Designing a nanobody against a stress-response A/B barrel protein

A lysine projects from a helix beside an exposed strand, marking the site on our target, a stress-response A/B barrel domain-containing protein from Alcaligenaceae.

Target sequence: MFRHIVMLSFHHPLPPGDHDEIVRMCQTIQNELAGVLELRFVTNSSDRAHSYTHAFVADFVDAAAHDEYQQAPAHLPLKQKISTLARQLIVLDYEA

Starting nanobody: QVQLQESGGGLVQAGGSLRLSCAVSGSIYSIHDSDWYRQAPGKQRELVASLTSGGSTNYADSVKGRFTITRDNAKNTVYLQMNSLKPEDTAVYYCHALLLINARASIYEFYWGQGTQVTVSS

The predicted pose of the binder on its target:
């Protein structure tokens, strides 16, 4: 299993409507791509979060499934939405 | 500091071609993802082309088969080859990229260029 975690900072506080849309996009991707075991968009509840208010937490069957996700047309709407809202990402990838 | 600078815009007749360049200046480790957007007067900014780190491309339906996005990693430059141009392609074109700033810390940052005008006359 390959785990992909992306911690995000945003230019502005994320509006609830945008949050809900991102959650729906995650559900669509998980339903459409068999190699995506789980894809969650979560709020960082830590008092040590600094500017990283949210994260994607994703589990893939393997590293190849993660590569397919990154290139998949189904991922593009989520990537586009994040690219217009986010300021900075920190990425943690590992084999579980 | 890190900047994206577009070039290659201008005036061209319908049916003609232009090649846009987006040069990344400053200290970066790599260009991860890159995109071209455009905005015509009175319209919303729209995605034209995208290129992932893995080499996958996607295009708006209105430009498929006419436009090609490429990247030269050695020059830290992204290109948009625009062929068979139509008056409807008239817009300001913006480069947008996700840049790997610190490879050791896995820190990525989004940047926009200032835009370059493309005008297609009939």
């Amino acid at each position: 299993m390959f785990r992909h975690i992306v911690m995000l900072s945003f230019h502005h506080p994320l509006p609830p409507g945008d949050h809900d849309e991102i959650v729906r996009m995650c559900q669509t991707i998980q339903n459409e791509l068999a190699g995506v075991l789980e894809l969650r968009f979560v709020t960082n509840s830590s008092d040590r979060a600094h500017s990283y208010t949210h994260a994607f937490v994703a589990d893939f069957v393997d590293a190849a499934a993660h590569d397919e996700y990154q290139q998949a047309p189904a991922h593009l709407p989520l990537k586009q939405k994040i690219s217009t809202l986010a300021r900075q990402l920190i990425v943690l990838d590992y084999e579980a | 500091q890190v900047q994206l600078q577009e070039s290659g815009g201008g005036l061209v007749q319908a049916g003609g071609s232009l090649r846009l360049s987006c040069a990344v200046s400053g200290s970066i480790y790599s260009i991860h993802d890159s995109d071209w957007y455009r905005q015509a007067p009175g319209k919303q900014r729209e995605l034209v082309a995208s290129l992932t780190s893995g080499g996958s491309t996607n295009y708006a339906d209105s430009v498929k088969g006419r436009f090609t996005i490429t990247r030269d990693n050695a020059k830290n430059t992204v290109y948009l080859q625009m062929n068979s141009l139509k008056p409807e392609d008239t817009a300001v074109y913006y480069c947008h990229a996700l840049l790997l700033i610190n490879a050791r810390a896995s820190i990525y940052e989004f940047y926009w260029g200032q835009g370059t005008q493309v005008t297609v006359s009939s």

All structures and binding outcomes here are computed rather than measured. Numbering runs sequentially along each chain, not by an antibody scheme. Each variant makes replacements in the baseline, the best binder so far.

Problem: Would glycine 54 to serine (CDR2), with serine 106 to glycine and phenylalanine 110 to valine (CDR3), help or hurt? On the target, the glycine grazes Gln71, the serine pairs backbones with Val91, and the phenylalanine contacts Ile82, Ser83, Ala86, Arg87 and Leu89.

Solution: They are predicted to hurt. No reliable pose emerges, and the three effects cannot be separated.

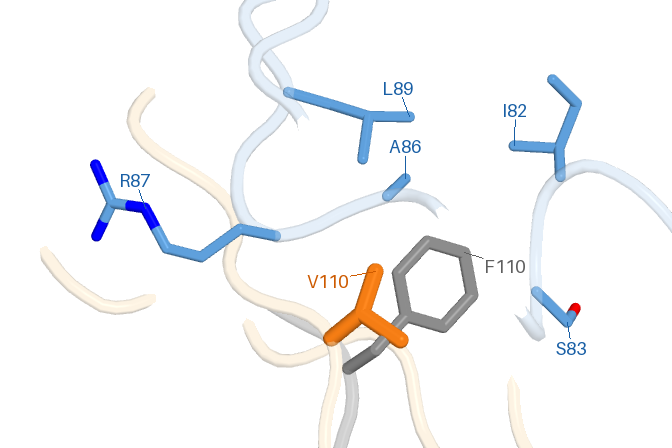
Phenylalanine 110 to valine near target Ile82, Ser83 and Leu89, with the old side chain gray, the new orange and the target blue. The close-ups each come from a single predicted structure, whose polar contacts are dashed; the description keeps to bonds found in a majority of the models.

Problem: What does serine 50 to threonine do to affinity? This CDR2 serine brushes target Leu76 and Lys79.

Solution: Predicted affinity is essentially unchanged. Binder Tyr37 gains contact with target Gln80 and Ser83, but the threonine only grazes Lys79, suggesting a peripheral position.

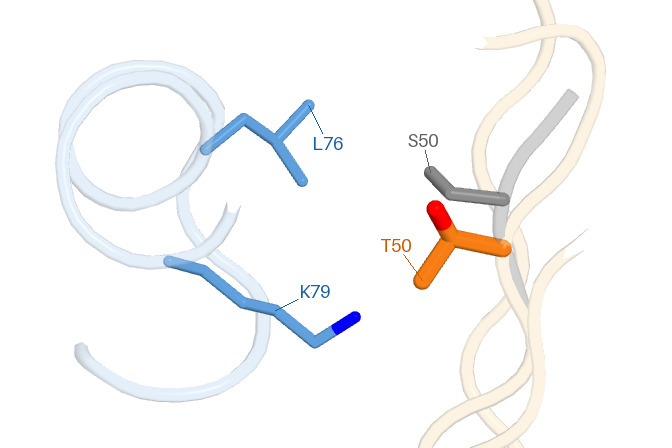
Serine 50 to threonine beside target Leu76 and Lys79.

Problem: After leucine 51 to glutamate, how well does the nanobody bind? This CDR2 leucine has no lasting target contact.

Solution: About as well as before, by prediction, probably because glutamate does not engage the target either.

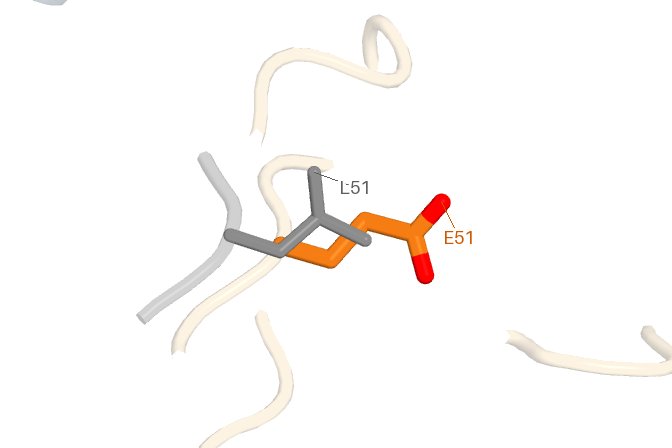
Leucine 51 to glutamate, with no target residue close enough to draw.

Problem: What consequence does glutamate 109 to histidine have? This CDR3 glutamate skims target Arg87 and Gln88.

Solution: Practically none for modelled binding. Histidine packs and hydrogen-bonds with target Gln88 while binder Ile107 loses its packing there, so the effects may cancel.

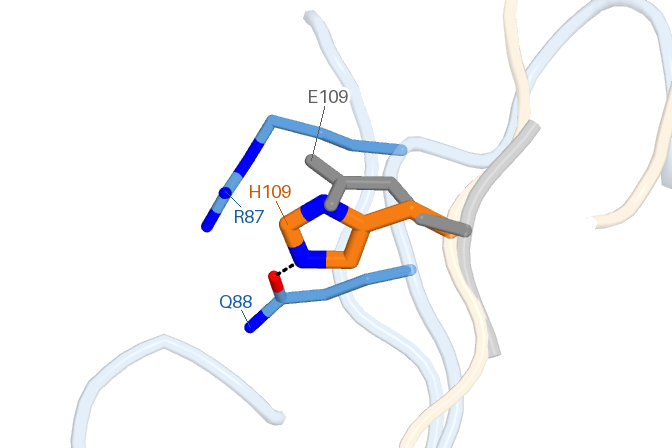
Glutamate 109 to histidine beside target Arg87 and Gln88.

Problem: If only improvements are worth making, does combining aspartate 33 to asparagine (CDR1), glycine 54 to threonine and isoleucine 107 to glutamine (CDR3) qualify? The originals respectively salt-bridge target Lys79, graze Gln71, and lie against Gln88 and Ile90.

Solution: It doesn't; predicted binding falls, with no dependable pose. Losing the charge or the nonpolar packing could be responsible.

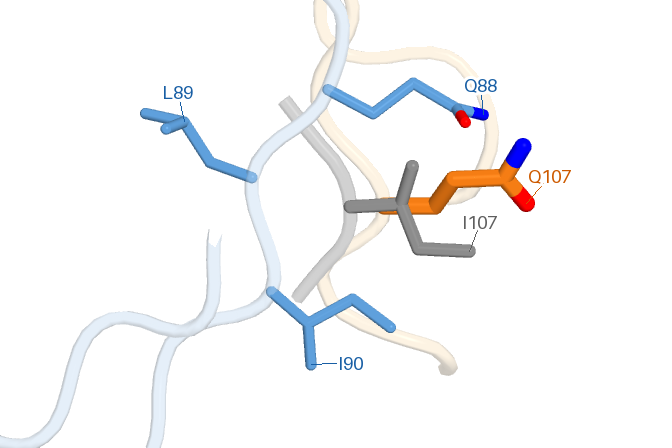
Isoleucine 107 to glutamine beside target Gln88, Leu89 and Ile90.

Problem: Is binding stronger or weaker with leucine 98 to tryptophan and alanine 105 to isoleucine in CDR3? The leucine rests against target Leu89, and the alanine brushes Ile90.

Solution: Weaker, by prediction. The pose is uncertain, though either larger side chain might crowd the strand.

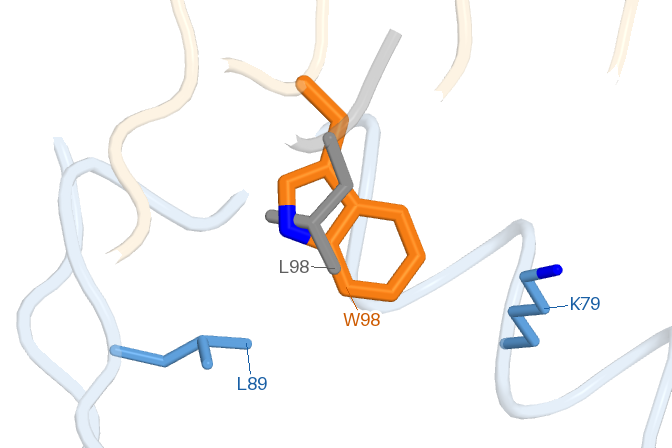
Leucine 98 to tryptophan near target Lys79 and Leu89.

Problem: Would phenylalanine 110 to serine help or hurt? The ring meets target Ile82, Ser83, Ala86 and Leu89, and its backbone bonds to Arg87.

Solution: It is predicted to help, and becomes the baseline. Serine keeps only the backbone hydrogen bond, so the contacts do not explain the gain.

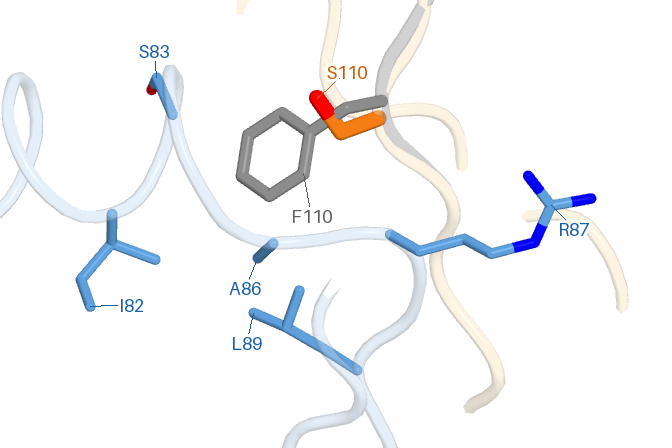
Phenylalanine 110 to serine near target Ile82, Arg87 and Leu89.

Problem: What does glutamate 109 to arginine do to affinity? The glutamate now packs and hydrogen-bonds with target Gln88.

Solution: Computed affinity stays about level. Arginine keeps the hydrogen bond but nears the positive target Arg87, suggesting that charge matters little here.

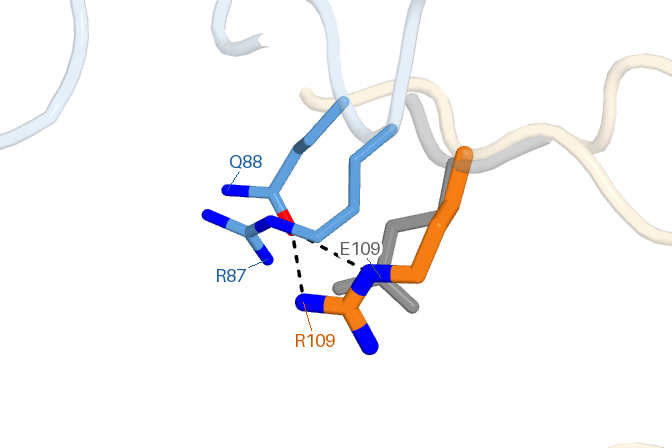
Glutamate 109 to arginine beside target Arg87 and Gln88.

Problem: After aspartate 35 to glutamine, how well does the nanobody bind? In this baseline, the CDR1 aspartate salt-bridges target Lys79.

Solution: Far less well, the prediction says, and no convincing pose remains. The likely cause is that neutral glutamine cannot balance the lysine's charge.

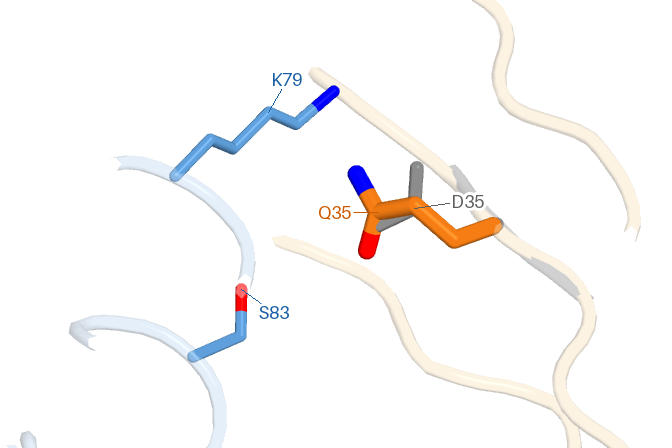
Aspartate 35 to glutamine, laid onto the earlier design's pose, near target Lys79 and Ser83.

Problem: What follows from serine 56 to glycine and asparagine 58 to threonine in CDR2, plus serine 106 to glycine? The originals contact target Gln71, Leu76 and Val91, respectively.

Solution: Modelled binding hardly changes. Both glycines lose hydrogen bonds, but threonine keeps target Leu76 and bonds to the Gln71 backbone, perhaps compensating.

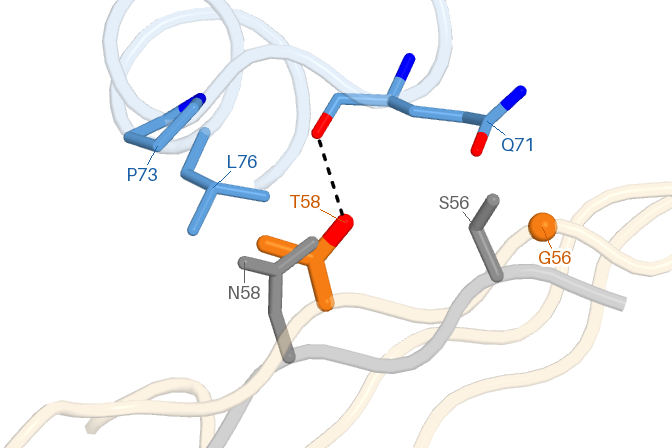
Asparagine 58 to threonine and serine 56 to glycine near target Gln71, Pro73 and Leu76.

Problem: Does aspartate 33 to proline qualify as an improvement? The aspartate lies against target Lys79 in a salt bridge.

Solution: It doesn't; expected binding drops, without a trustworthy pose. Like the earlier asparagine, proline removes a probably useful charge, and it may also distort the loop.

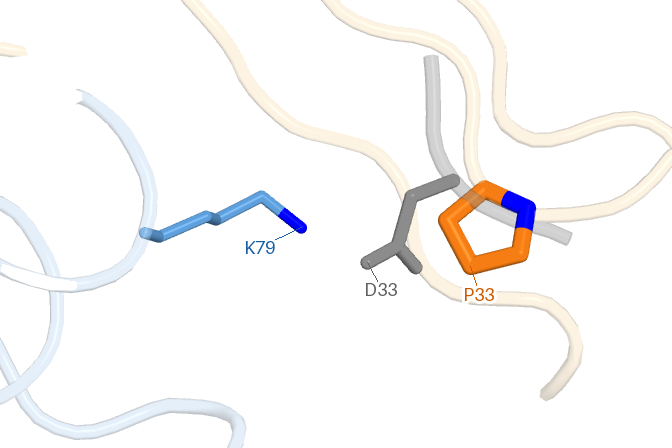
Aspartate 33 to proline beside target Lys79.

Problem: Is binding stronger or weaker with threonine 52 to tyrosine and serine 56 to isoleucine? Both CDR2 residues pack and hydrogen-bond with target Gln71.

Solution: Stronger, by prediction, and both replacements join the baseline. Tyrosine meets target Gln70 and Lys79 and hydrogen-bonds to His75, while isoleucine covers Asp67 and Gln71. Together they plausibly bury more helical surface.

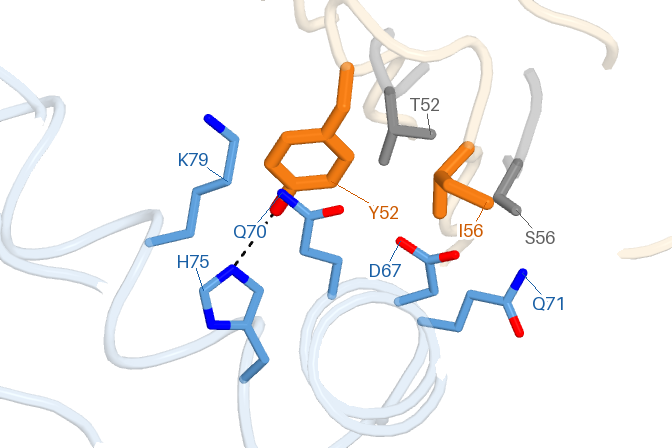
Threonine 52 to tyrosine and serine 56 to isoleucine near target Gln71, His75 and Lys79.

Problem: Would serine 110 to tyrosine help or hurt? The serine touches target Arg87 and pairs with its backbone.

Solution: It helps in the model and is carried forward. Tyrosine keeps the backbone bond and reaches target Ser83, Ala86 and Leu89. The pose shifts, pairing binder Ser106 with target Val91 but breaking binder Asp35's salt bridge, so the gain may reflect the overall fit.

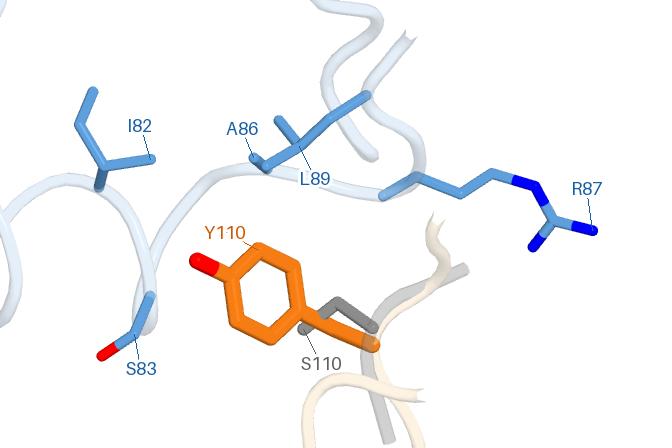
Serine 110 to tyrosine near target Ser83, Ala86 and Leu89.

Problem: What do tyrosine 29 to serine (CDR1), tyrosine 52 to threonine and tyrosine 110 to phenylalanine do to affinity? The first lacks steady contact, the second meets target Leu76 and Lys79, and the third packs against Ser83, Ala86 and Leu89.

Solution: They lower predicted affinity sharply. Phenylalanine keeps its predecessor's contacts and adds target Ile82, whereas threonine loses the helix. That makes position 52 the likeliest cause, though it is not isolated.

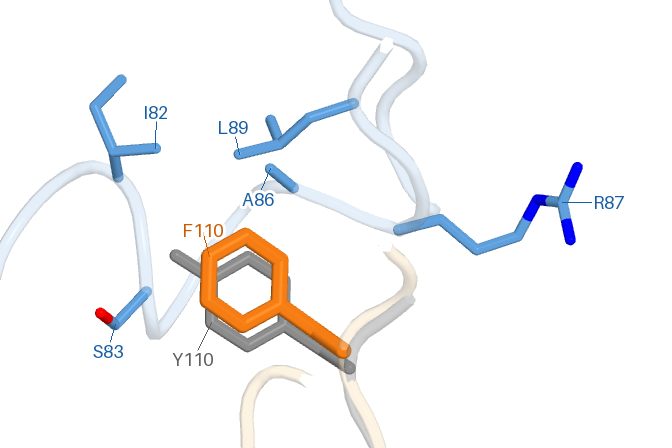
Tyrosine 110 to phenylalanine near target Ile82, Ser83 and Leu89.

Problem: After isoleucine 107 to phenylalanine, glutamate 109 to arginine and tyrosine 110 to tryptophan, how well does the nanobody bind? The isoleucine touches target Gln88 and Ile90, the glutamate salt-bridges Arg87 and bonds to Gln88, and the tyrosine spans Ser83, Ala86 and Leu89.

Solution: Probably better, according to the model, giving a new baseline. Tryptophan adds packing with target Ile82, Arg87 and Gln88, and phenylalanine retains Gln88 and Ile90. The larger rings may outweigh the lost salt bridge, but no single replacement can be credited.

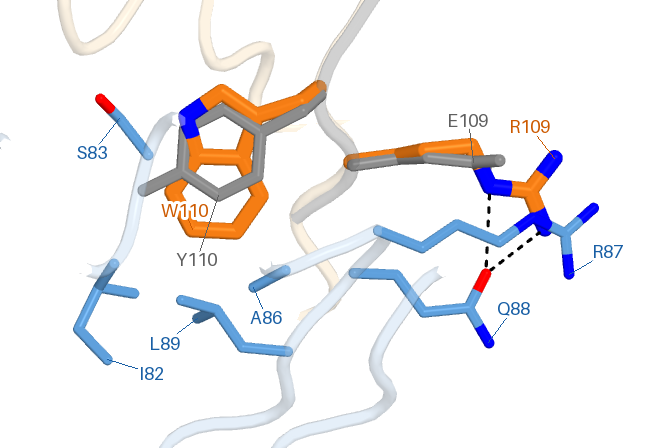
Tyrosine 110 to tryptophan and glutamate 109 to arginine near target Ile82, Arg87 and Gln88.

Problem: What consequence do serine 106 to glutamine, phenylalanine 107 to valine and tyrosine 108 to phenylalanine have? This CDR3 stretch follows the target strand from Gln88 to Val91.

Solution: Computed binding weakens. The backbone bonds survive, but glutamine loses the packing against target Val91. That loss, the smaller valine or the missing hydroxyl might contribute.

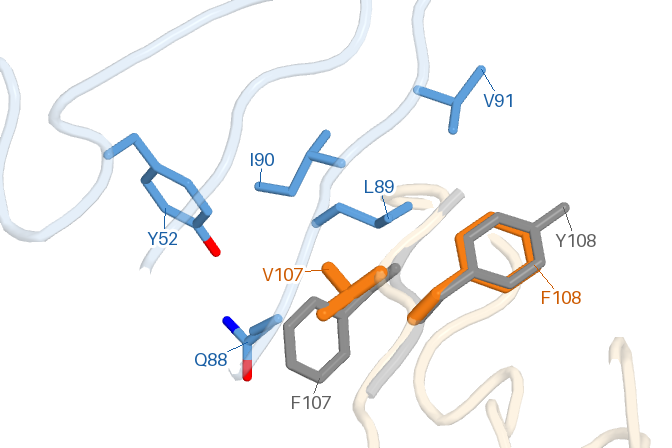
Tyrosine 108 to phenylalanine and phenylalanine 107 to valine near target Tyr52, Leu89, Ile90 and Val91.

Problem: Does combining tyrosine 52 to threonine, phenylalanine 107 to isoleucine and tryptophan 110 to tyrosine qualify as an improvement? The originals respectively cover target Leu76 and Lys79, Gln88 and Ile90, and the patch around Ile82 and Leu89.

Solution: It doesn't; predicted binding declines. Threonine loses target Leu76, the new tyrosine loses Ile82 and Gln88, and isoleucine keeps the same partners. Reduced coverage is a plausible reason.

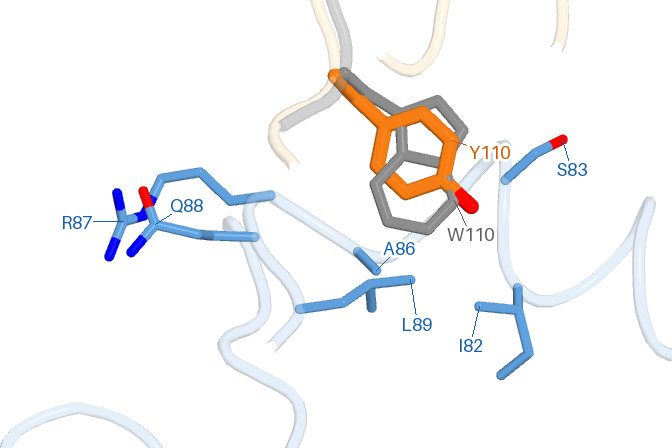
Tryptophan 110 to tyrosine near target Ile82, Gln88 and Leu89.

The best design carries threonine 52 to tyrosine, serine 56 to isoleucine, isoleucine 107 to phenylalanine, glutamate 109 to arginine and phenylalanine 110 to tryptophan. Its interface is confidently modelled, and its predicted binding is far better than the start's.

Final sequence: QVQLQESGGGLVQAGGSLRLSCAVSGSIYSIHDSDWYRQAPGKQRELVASLYSGGITNYADSVKGRFTITRDNAKNTVYLQMNSLKPEDTAVYYCHALLLINARASFYRWYWGQGTQVTVSS

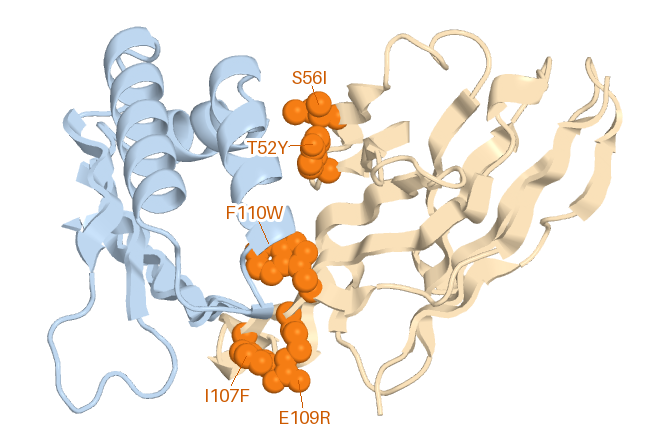
The final complex, with the target pale blue, the binder pale orange and side chains that differ from the start as orange spheres.

Along the target's strand, the predictions favor backbone pairing from binder positions 106, 108 and 110 to target Val91, Leu89 and Arg87. The preferred combination is a small Ser106 with aromatic Phe107, Tyr108 and Trp110, although serine's advantage over phenylalanine at 110 warns that bulk alone is no rule. Position 109 tolerates either charge.

On the helical side, they favor binder Tyr52 over target Leu76 and Lys79, together with a nonpolar binder Ile56 against target Gln71. Binder Leu47 and His96 touch target Gln80 and Ser83 but remain untested. The predictions argue for keeping aspartates at 33 and 35 near target Lys79, and against the combinations that shrink position 52, enlarge 98 and 105, or make 107 smaller or polar.